# Reshaping a minibinder against a YceI family protein

The surface this binder covers, on a YceI family protein from Bacteroidota, has three parts: a helical stretch, a loop running into a strand, and a second loop rich in nonpolar side chains. The binder is a 90-residue helical miniprotein. All structures and binding outcomes here come from computation rather than experiment.

Target sequence: MNQLIIILAFTFGSFHAGNAQKYFTKTGYISFYSDTPIEKIAGHNKSSSCVFDLSSGKLEFASLIKGFQFEKALMQEHFNENYMESTKFPKATFKGQIENYKPIDVTHNGKINVKVSGQLTIHGITKNISTEGVITVNNSKLNTYAEFNVLVADYGISIPSLVKDQIAKTVKVKVDASLDVIK

Starting binder: GETLEEKKKKLKAKTDKLAEEAKAKYKKYKKAVEDGDDSKKTLSKYKFWKAMYNLLFVIRLFLPDVENDKVVDIAIKVVAKAEKEMKKNQ

Here is the predicted structure of the unmutated complex.
Amino acid sequence: MNQLIIILAFTFGSFHAGNAQKYFTKTGYISFYSDTPIEKIAGHNKSSSCVFDLSSGKLEFASLIKGFQFEKALMQEHFNENYMESTKFPKATFKGQIENYKPIDVTHNGKINVKVSGQLTIHGITKNISTEGVITVNNSKLNTYAEFNVLVADYGISIPSLVKDQIAKTVKVKVDASLDVIK
Amino acid sequence: GETLEEKKKKLKAKTDKLAEEAKAKYKKYKKAVEDGDDSKKTLSKYKFWKAMYNLLFVIRLFLPDVENDKVVDIAIKVVAKAEKEMKKNQ
């Protein structure tokens, strides 16, 4: 009698307490572009993965470098072979935390401005970054959006120092991921 | 007086030449590094020629799309500076 009650209580408690609400996608959108007078390099990836832990505010992104598409096929080949070395460094990743996180009420539609800090790894090099973003709740679904600049030299991507305009050494990254709940 | 198309034609010719020179040097030092040469001089040359080739490749690739005379003038200055640095690093 007491063992059955204890087993049911542990099973019930474990079932409810063990479910951390996570949201994910395998079709996250990440783009970057360099908008300089000489070059307008733009790449986009529609197959990035994202996992967001609703209880903790932790999130992770991963993108296969070979998944980035370019208008010019020669630029795509060059990006993979010469900039990113994608055979040696196949992924870009971000592991982060929403700062001062309060668990989001997914039953209440709206937009929530957030600040996210974490580790961005590109080309095998990891840097701490902080950026602002927006989480949108819409009918119990989450969308994450952020824009930030990346200084390519920080990640060992060689651009000659001949260009005095440091803007030519940065790219703007856009992240747009629509997440669904994992039970 | 040069026209935009005359500037682009001259710049294309110079950029093509320099890009092939930079590519050859880049491949040379890339192979040396891959073969285990980790000397400071070889690593420095590898990084330099990789950067020169990447710059010249991109200019060559996008130059046909440029329609702004000021952008072509910037590209001329960048390529001239690259040529000067390449001569220093022979």
């Amino acid at each position: 009698m007491n063992q059955l009650i204890i087993i049911l209580a542990f099973t019930f408690g474990s079932f409810h307490a063990g479910n951390a609400q996570k949201y994910f996608t395998k079709t996250g959108y990440i783009s970057f572009y360099s908008d300089t007078p000489i070059e307008k390099i733009a790449g986009h990836n529609k197959s990035s993965s994202c996992v967001f832990d609703l209880s903790s505010g932790k999130l992770e992104f991963a993108s296969l470098i070979k998944g980035f598409q370019f208008e010019k096929a020669l630029m795509q080949e060059h990006f993979n072979e010469n900039y990113m070395e994608s055979t040696k460094f196949p992924k870009a990743t971000f592991k982060g935390q929403i700062e001062n996180y309060k668990p989001i009420d997914v039953t209440h539609n709206g937009k929530i401005n957030v600040k996210v800090s974490g580790q961005l790894t590109i080309h095998g090099i990891t840097k701490n970054i902080s950026t602002e973003g927006v989480i949108t709740v819409n009918n119990s679904k989450l969308n994450t959006y952020a824009e930030f600049n990346v200084l390519v030299a920080d990640y060992g991507i060689s651009i000659p120092s001949l260009v005095k305009d440091q803007i030519a050494k940065t790219v703007k990254v856009k992240v747009d991921a629509s997440l669904d709940v994992i039970k | 007086g040069e026209t935009l198309e005359e500037k682009k034609k001259k710049l294309k010719a110079k950029t093509d030449k320099l890009a092939e020179e930079a590519k050859a040097k880049y491949k040379k030092y890339k192979k040396a590094v891959e073969d285990g040469d980790d000397s400071k001089k070889t690593l420095s040359k590898y990084k330099f020629w990789k950067a020169m080739y990447n710059l010249l490749f991109v200019i060559r690739l996008f130059l046909p799309d440029v329609e702004n005379d000021k952008v072509v003038d910037i590209a001329i200055k960048v390529v001239a500076k690259a040529e000067k640095e390449m001569k220093k690093n022979q």

Binder helix 2 lies against the target's helical stretch, from L74 to Y83, and reaches target E39 and P160 in the loops. Helix 3 meets target P37, I38 and L162. Each variant is built on the incumbent, the best design so far, and compared with it. Substitutions are always in the binder.

## N54→Q

With N54→Q, the model suggests the binder may well bind less avidly. N54, on helix 2, hydrogen-bonds to target H78 and rests against target Y83. Glutamine's extra methylene may misplace the amide, but the complex is too uncertain to show this.

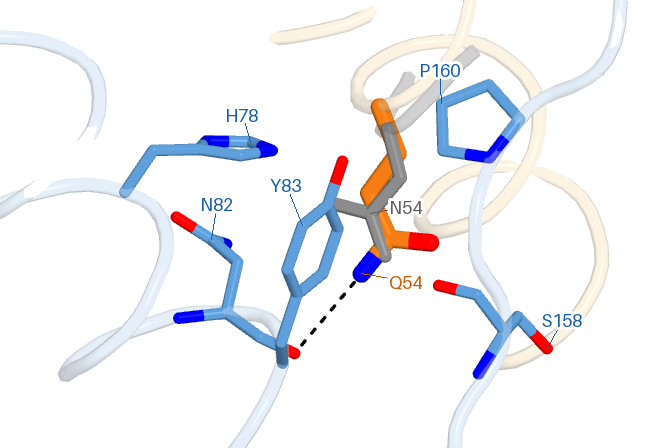
N54→Q, with the old side chain gray, the new one orange, and target H78, N82, Y83, S158 and P160 blue. These views use one predicted model apiece and draw its polar contacts as dashes; the discussion ignores those that don't recur across predictions.

## N54→P

Following N54→P, the target is predicted to be bound far worse than by the incumbent. No reliable pose emerges. Proline lacks the amide that meets target H78, and may also distort helix 2 here.

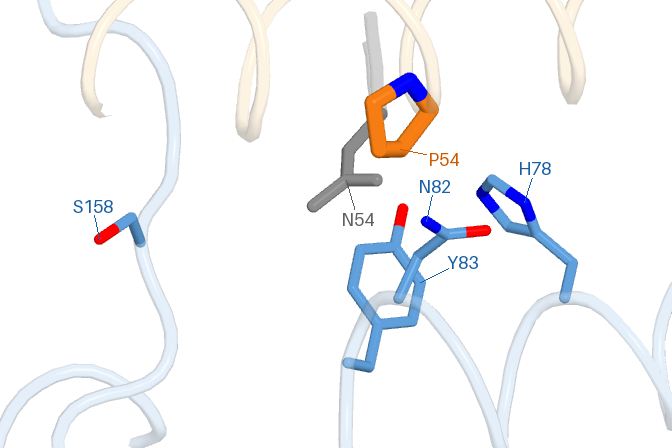
N54→P beside target H78, N82, Y83 and S158.

## A51→S and N54→Q

This variant's predicted engagement with the target fades. On helix 2, S51 touches target P160 as alanine does. Q54 contacts target H78, N82, Y83 and P160, but hydrogen-bonds to the N82 backbone instead of H78. Since glutamine also loses alone, it is the likely cause.

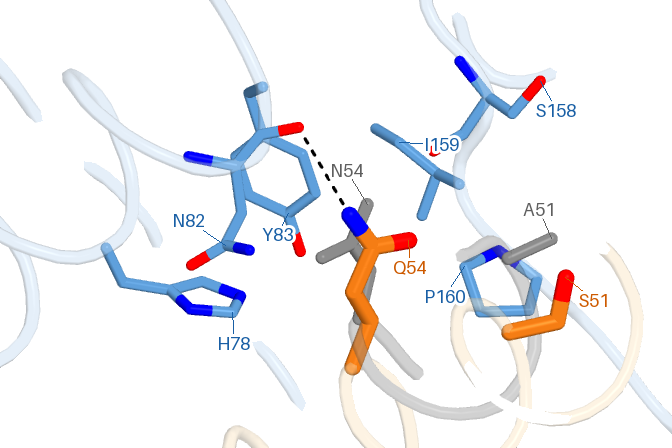
A51→S and N54→Q near target H78, N82, Y83 and P160.

## A51→S and V71→A

With A51→S and V71→A, the binder is expected to bind more tightly, and both enter the incumbent. Position 51 still meets target P160, and position 71, on helix 3, still meets target P37. These unchanged contacts do not explain the gain, and neither substitution can be credited alone.

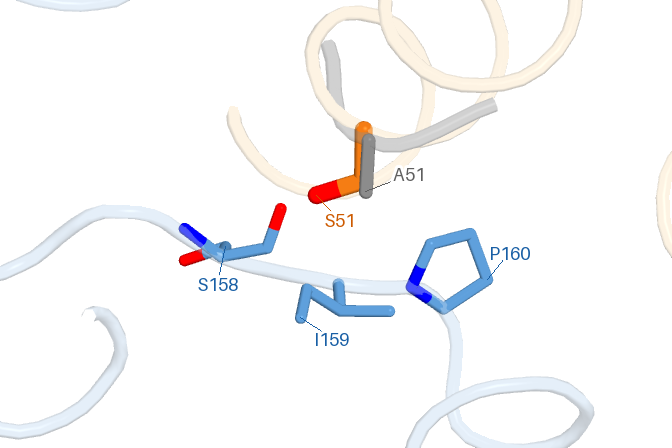
A51→S beside target S158, I159 and P160.

## F62→W

With F62→W, the modelled binder may well hold the target less avidly. F62, late in helix 2, sits against target E39, K40, I41 and K72. Tryptophan keeps only K40 and shifts toward target P37 and I38, while binder V58 loses target I41. Despite new contacts elsewhere, the indole seems too large for the original niche.

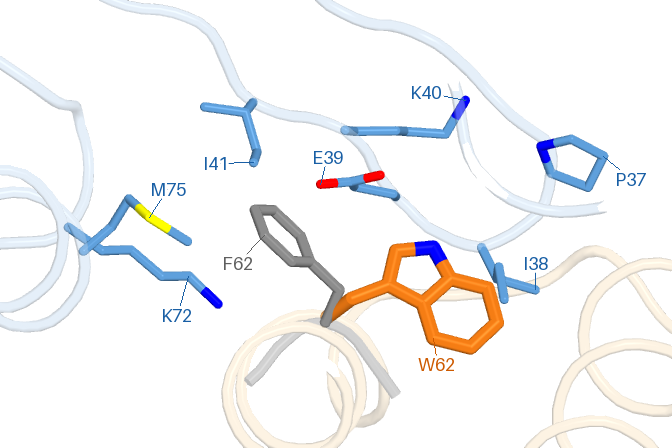
F62→W among target P37, I38, E39, K40, I41 and K72.

## V58→R and L61→K

Following V58→R and L61→K, computed binding is far worse than the incumbent's. On helix 2, V58 contacts target E39 and I41, and L61 covers target K72, L74 and M75. The variant cannot be placed with confidence. Two positive charges probably suit this largely nonpolar patch poorly, though their effects cannot be separated.

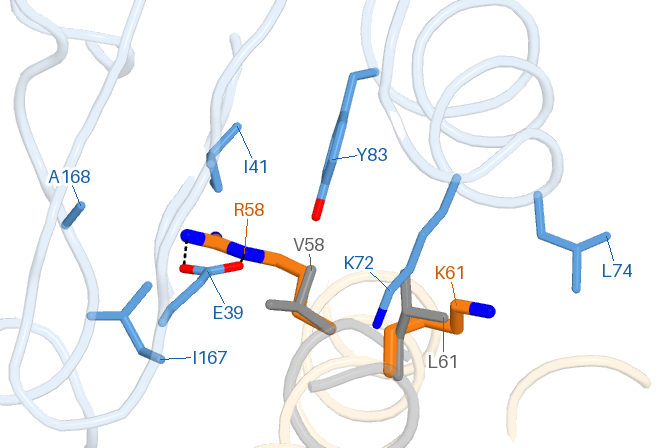
V58→R and L61→K with target E39, I41, K72 and L74.

## K81→P

The K81→P variant's predicted engagement remains about steady, so the incumbent stays. Proline, on helix 3, touches target L162 as lysine does. Binder K77 picks up target Q166, while binder V58 loses target I41. The charge at 81 appears dispensable.

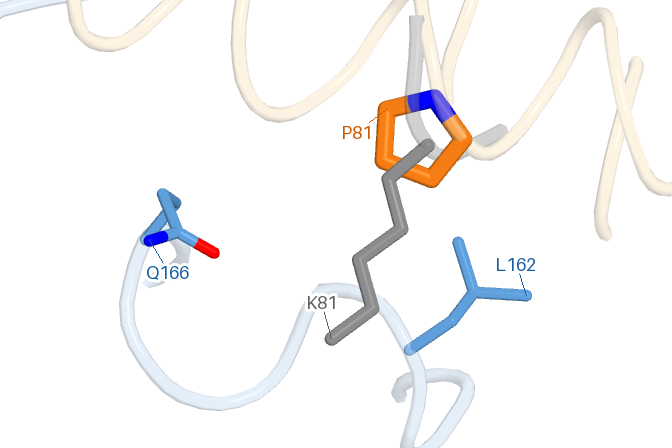
K81→P near target L162 and Q166.

## F62→Y

With F62→Y, tighter binding is expected, and tyrosine is carried forward. The ring keeps target E39, I41 and K72, and trades K40 for M75. Unlike tryptophan, a single ring apparently stays seated between the target's strand and helix. No hydrogen bond appears for the hydroxyl.

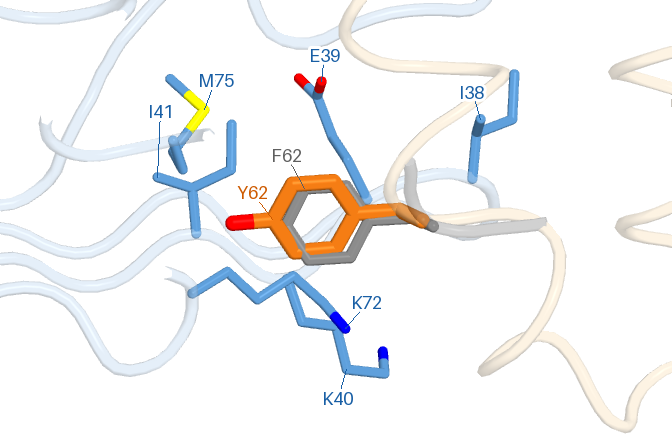
F62→Y among target E39, K40, I41, K72 and M75.

## L61→T and K81→N

With L61→T and K81→N, the prediction is much less avid binding. T61 retains target K72 but loses L74 and M75, and N81 has no lasting contact with target L162. Because position 81 tolerates proline, I suspect the short, polar threonine, although this pair does not isolate it.

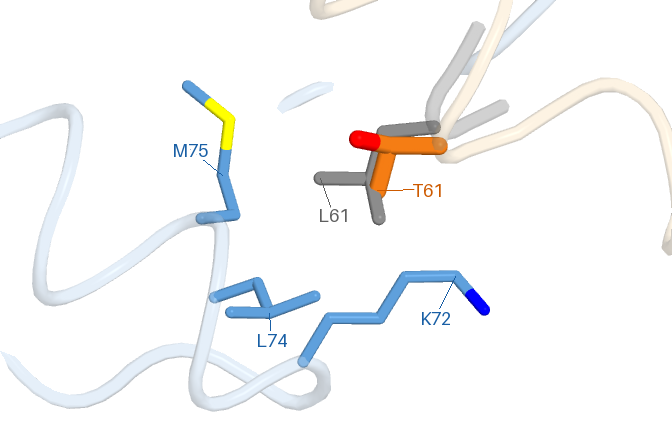
L61→T facing target K72, L74 and M75.

## V58→P

Following V58→P, the target is predicted to be bound better, making this the new incumbent. Proline keeps target E39 and gives up I41, while the backbone of binder N54 gains a hydrogen bond to target Y83. Proline cannot donate the usual helical hydrogen bond to the carbonyl four residues back, so it plausibly frees that N54 carbonyl for the target.

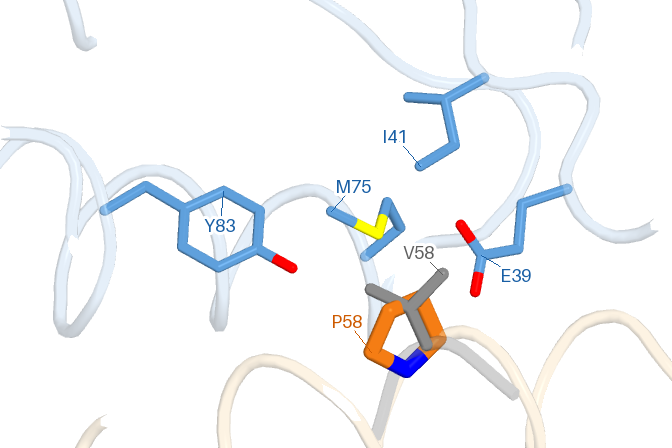
V58→P with target E39, I41, M75 and Y83.

## I59→K and A75→N

This variant's computed engagement fades sharply. I59 on helix 2 and A75 on helix 3 both lie against target I38. Polar replacements probably spoil that hydrophobic cradle, but there is no trustworthy pose, and either could be responsible.

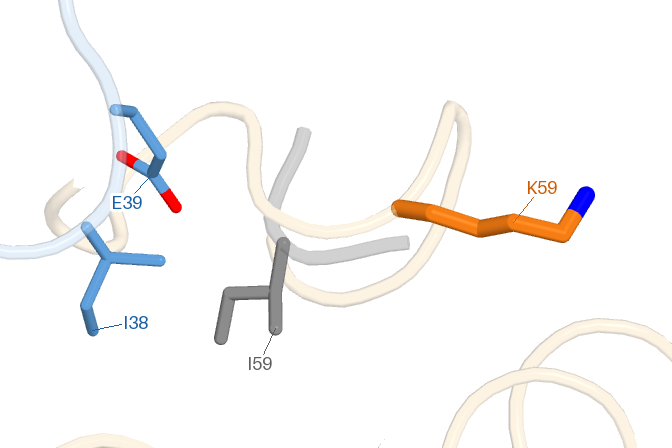
I59→K near target I38 and E39, with the variant superimposed on the incumbent's pose.

## K50→Y and D65→Q

With K50→Y and D65→Q, the binder is expected to bind less tightly. In the incumbent, these helix 2 residues form salt bridges, K50 with target E85 and D65 with target K72. Y50 instead hydrogen-bonds to the backbone of target N82, and Q65 to K72. Neutral hydrogen bonds seem not to make up for one or both charge pairs.

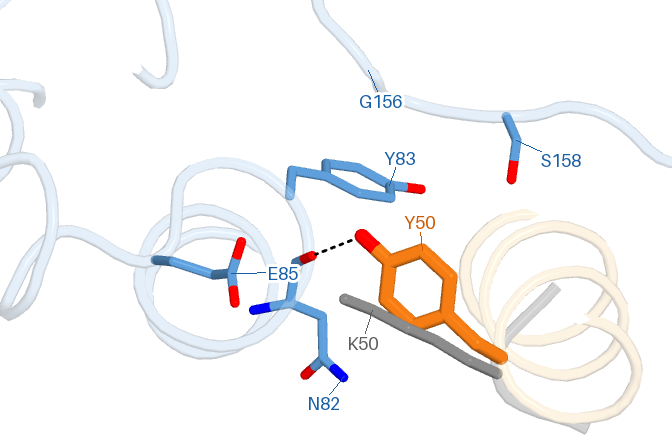
K50→Y near target N82, Y83 and E85.

## P58→N

With P58→N, the modelled binder may well bind far less avidly. Asparagine keeps target E39 and adds a hydrogen bond to the backbone of target K40. However, the bond from binder N54's backbone to target Y83 disappears, and binder Y62 loses target E39. Valine also lacks that Y83 bond, so burying a polar amide may be an additional cost.

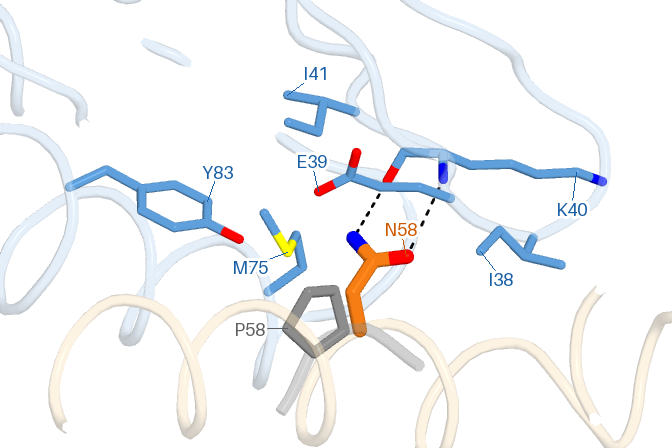
P58→N among target E39, K40, I41 and Y83.

## L55→R

Following L55→R, predicted binding falls far below the incumbent's. L55, on helix 2, spans target P160 and L162, whereas arginine keeps only P160. Binder S51 also loses target P160, Y62 loses target I41, and N54 loses its backbone bond to target Y83. A long, charged side chain against this nonpolar loop seems to unsettle much of the helix.

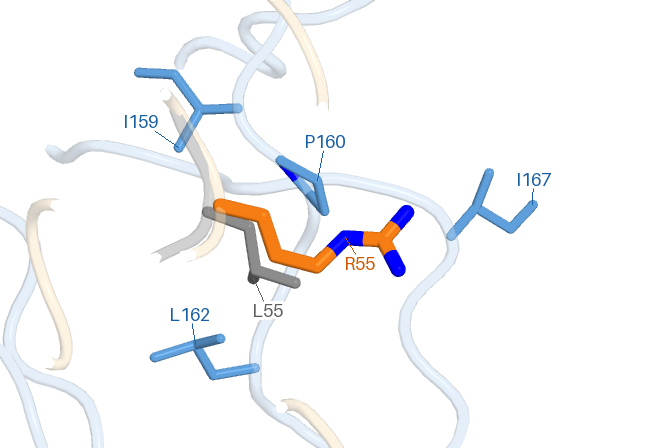
L55→R beside target I159, P160, L162 and I167.

## L61→F

The L61→F variant's modelled engagement weakens greatly. Phenylalanine keeps target K72 and M75 but misses L74, and neighbouring binder Y62 loses K72. Hydrophobicity alone appears insufficient here, and leucine's branched shape probably matters.

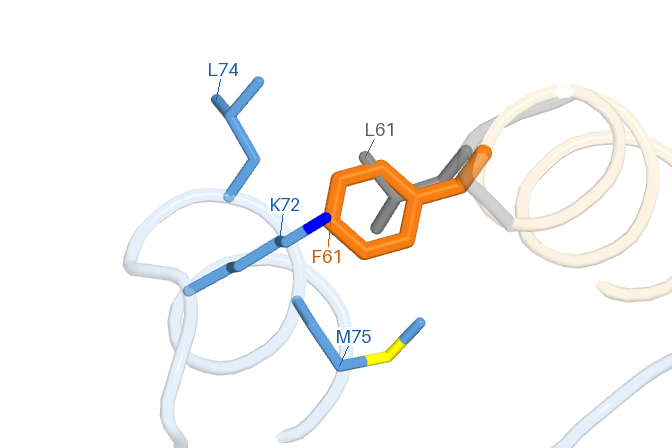
L61→F facing target K72, L74 and M75.

## Y53→H and K77→W

With Y53→H and K77→W, looser binding is expected. H53, on helix 2, keeps tyrosine's contact with target H78. On helix 3, K77 only grazes target V163, while tryptophan rests on both V163 and Q166. Other contacts shift, with binder Y26 no longer packing against target N82 and binder L55 moving from target L162 to V163. None of this clearly assigns the loss to either substitution.

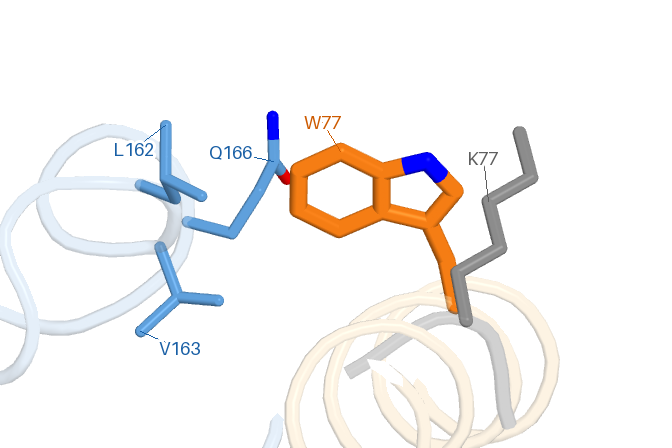
K77→W near target L162, V163 and Q166.

## The final design: A51→S, V58→P, F62→Y and V71→A

The best design overall carries these four substitutions. It is predicted to bind far better than the starting binder, with a confidently modelled interface.

Final binder: GETLEEKKKKLKAKTDKLAEEAKAKYKKYKKAVEDGDDSKKTLSKYKFWKSMYNLLFPIRLYLPDVENDKAVDIAIKVVAKAEKEMKKNQ

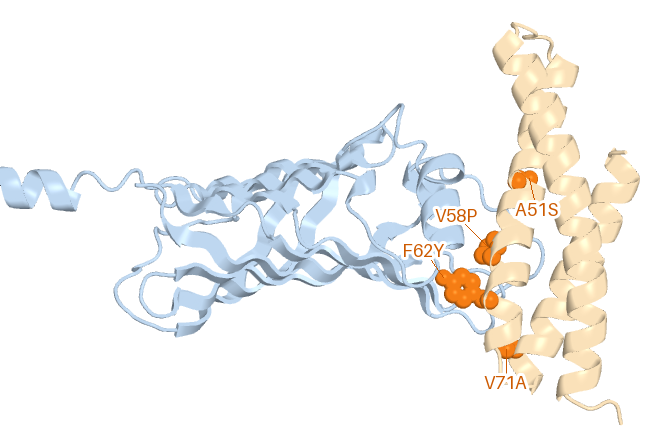
The final complex, with the target pale blue, the binder pale orange, and side chains that differ from the start as orange spheres.

## What this target wants

The predictions favor an interface carried by binder helix 2, with closely fitted side chains. They prefer leucine at 61 over target L74 and M75, tyrosine at 62 between target I41 and M75, and leucine at 55 against target P160 and L162. Binder I59 and A75 appear best left nonpolar around target I38. Small S51 and A71, favored as a pair, meet target P160 and P37.

For polar contacts, the models favor asparagine at 54, bonding to target H78, and proline at 58, which seems to free N54's backbone for target Y83. They also favor keeping the salt bridges from binder K50 and D65 to target E85 and K72. Position 81 looks more forgiving.

The predictions argue against charged or polar side chains on the nonpolar patches, an aromatic ring at 61, a double ring at 62 and a longer amide at 54. Proline depends on its position: it is favored at 58, tolerated at 81 and strongly disfavored at 54.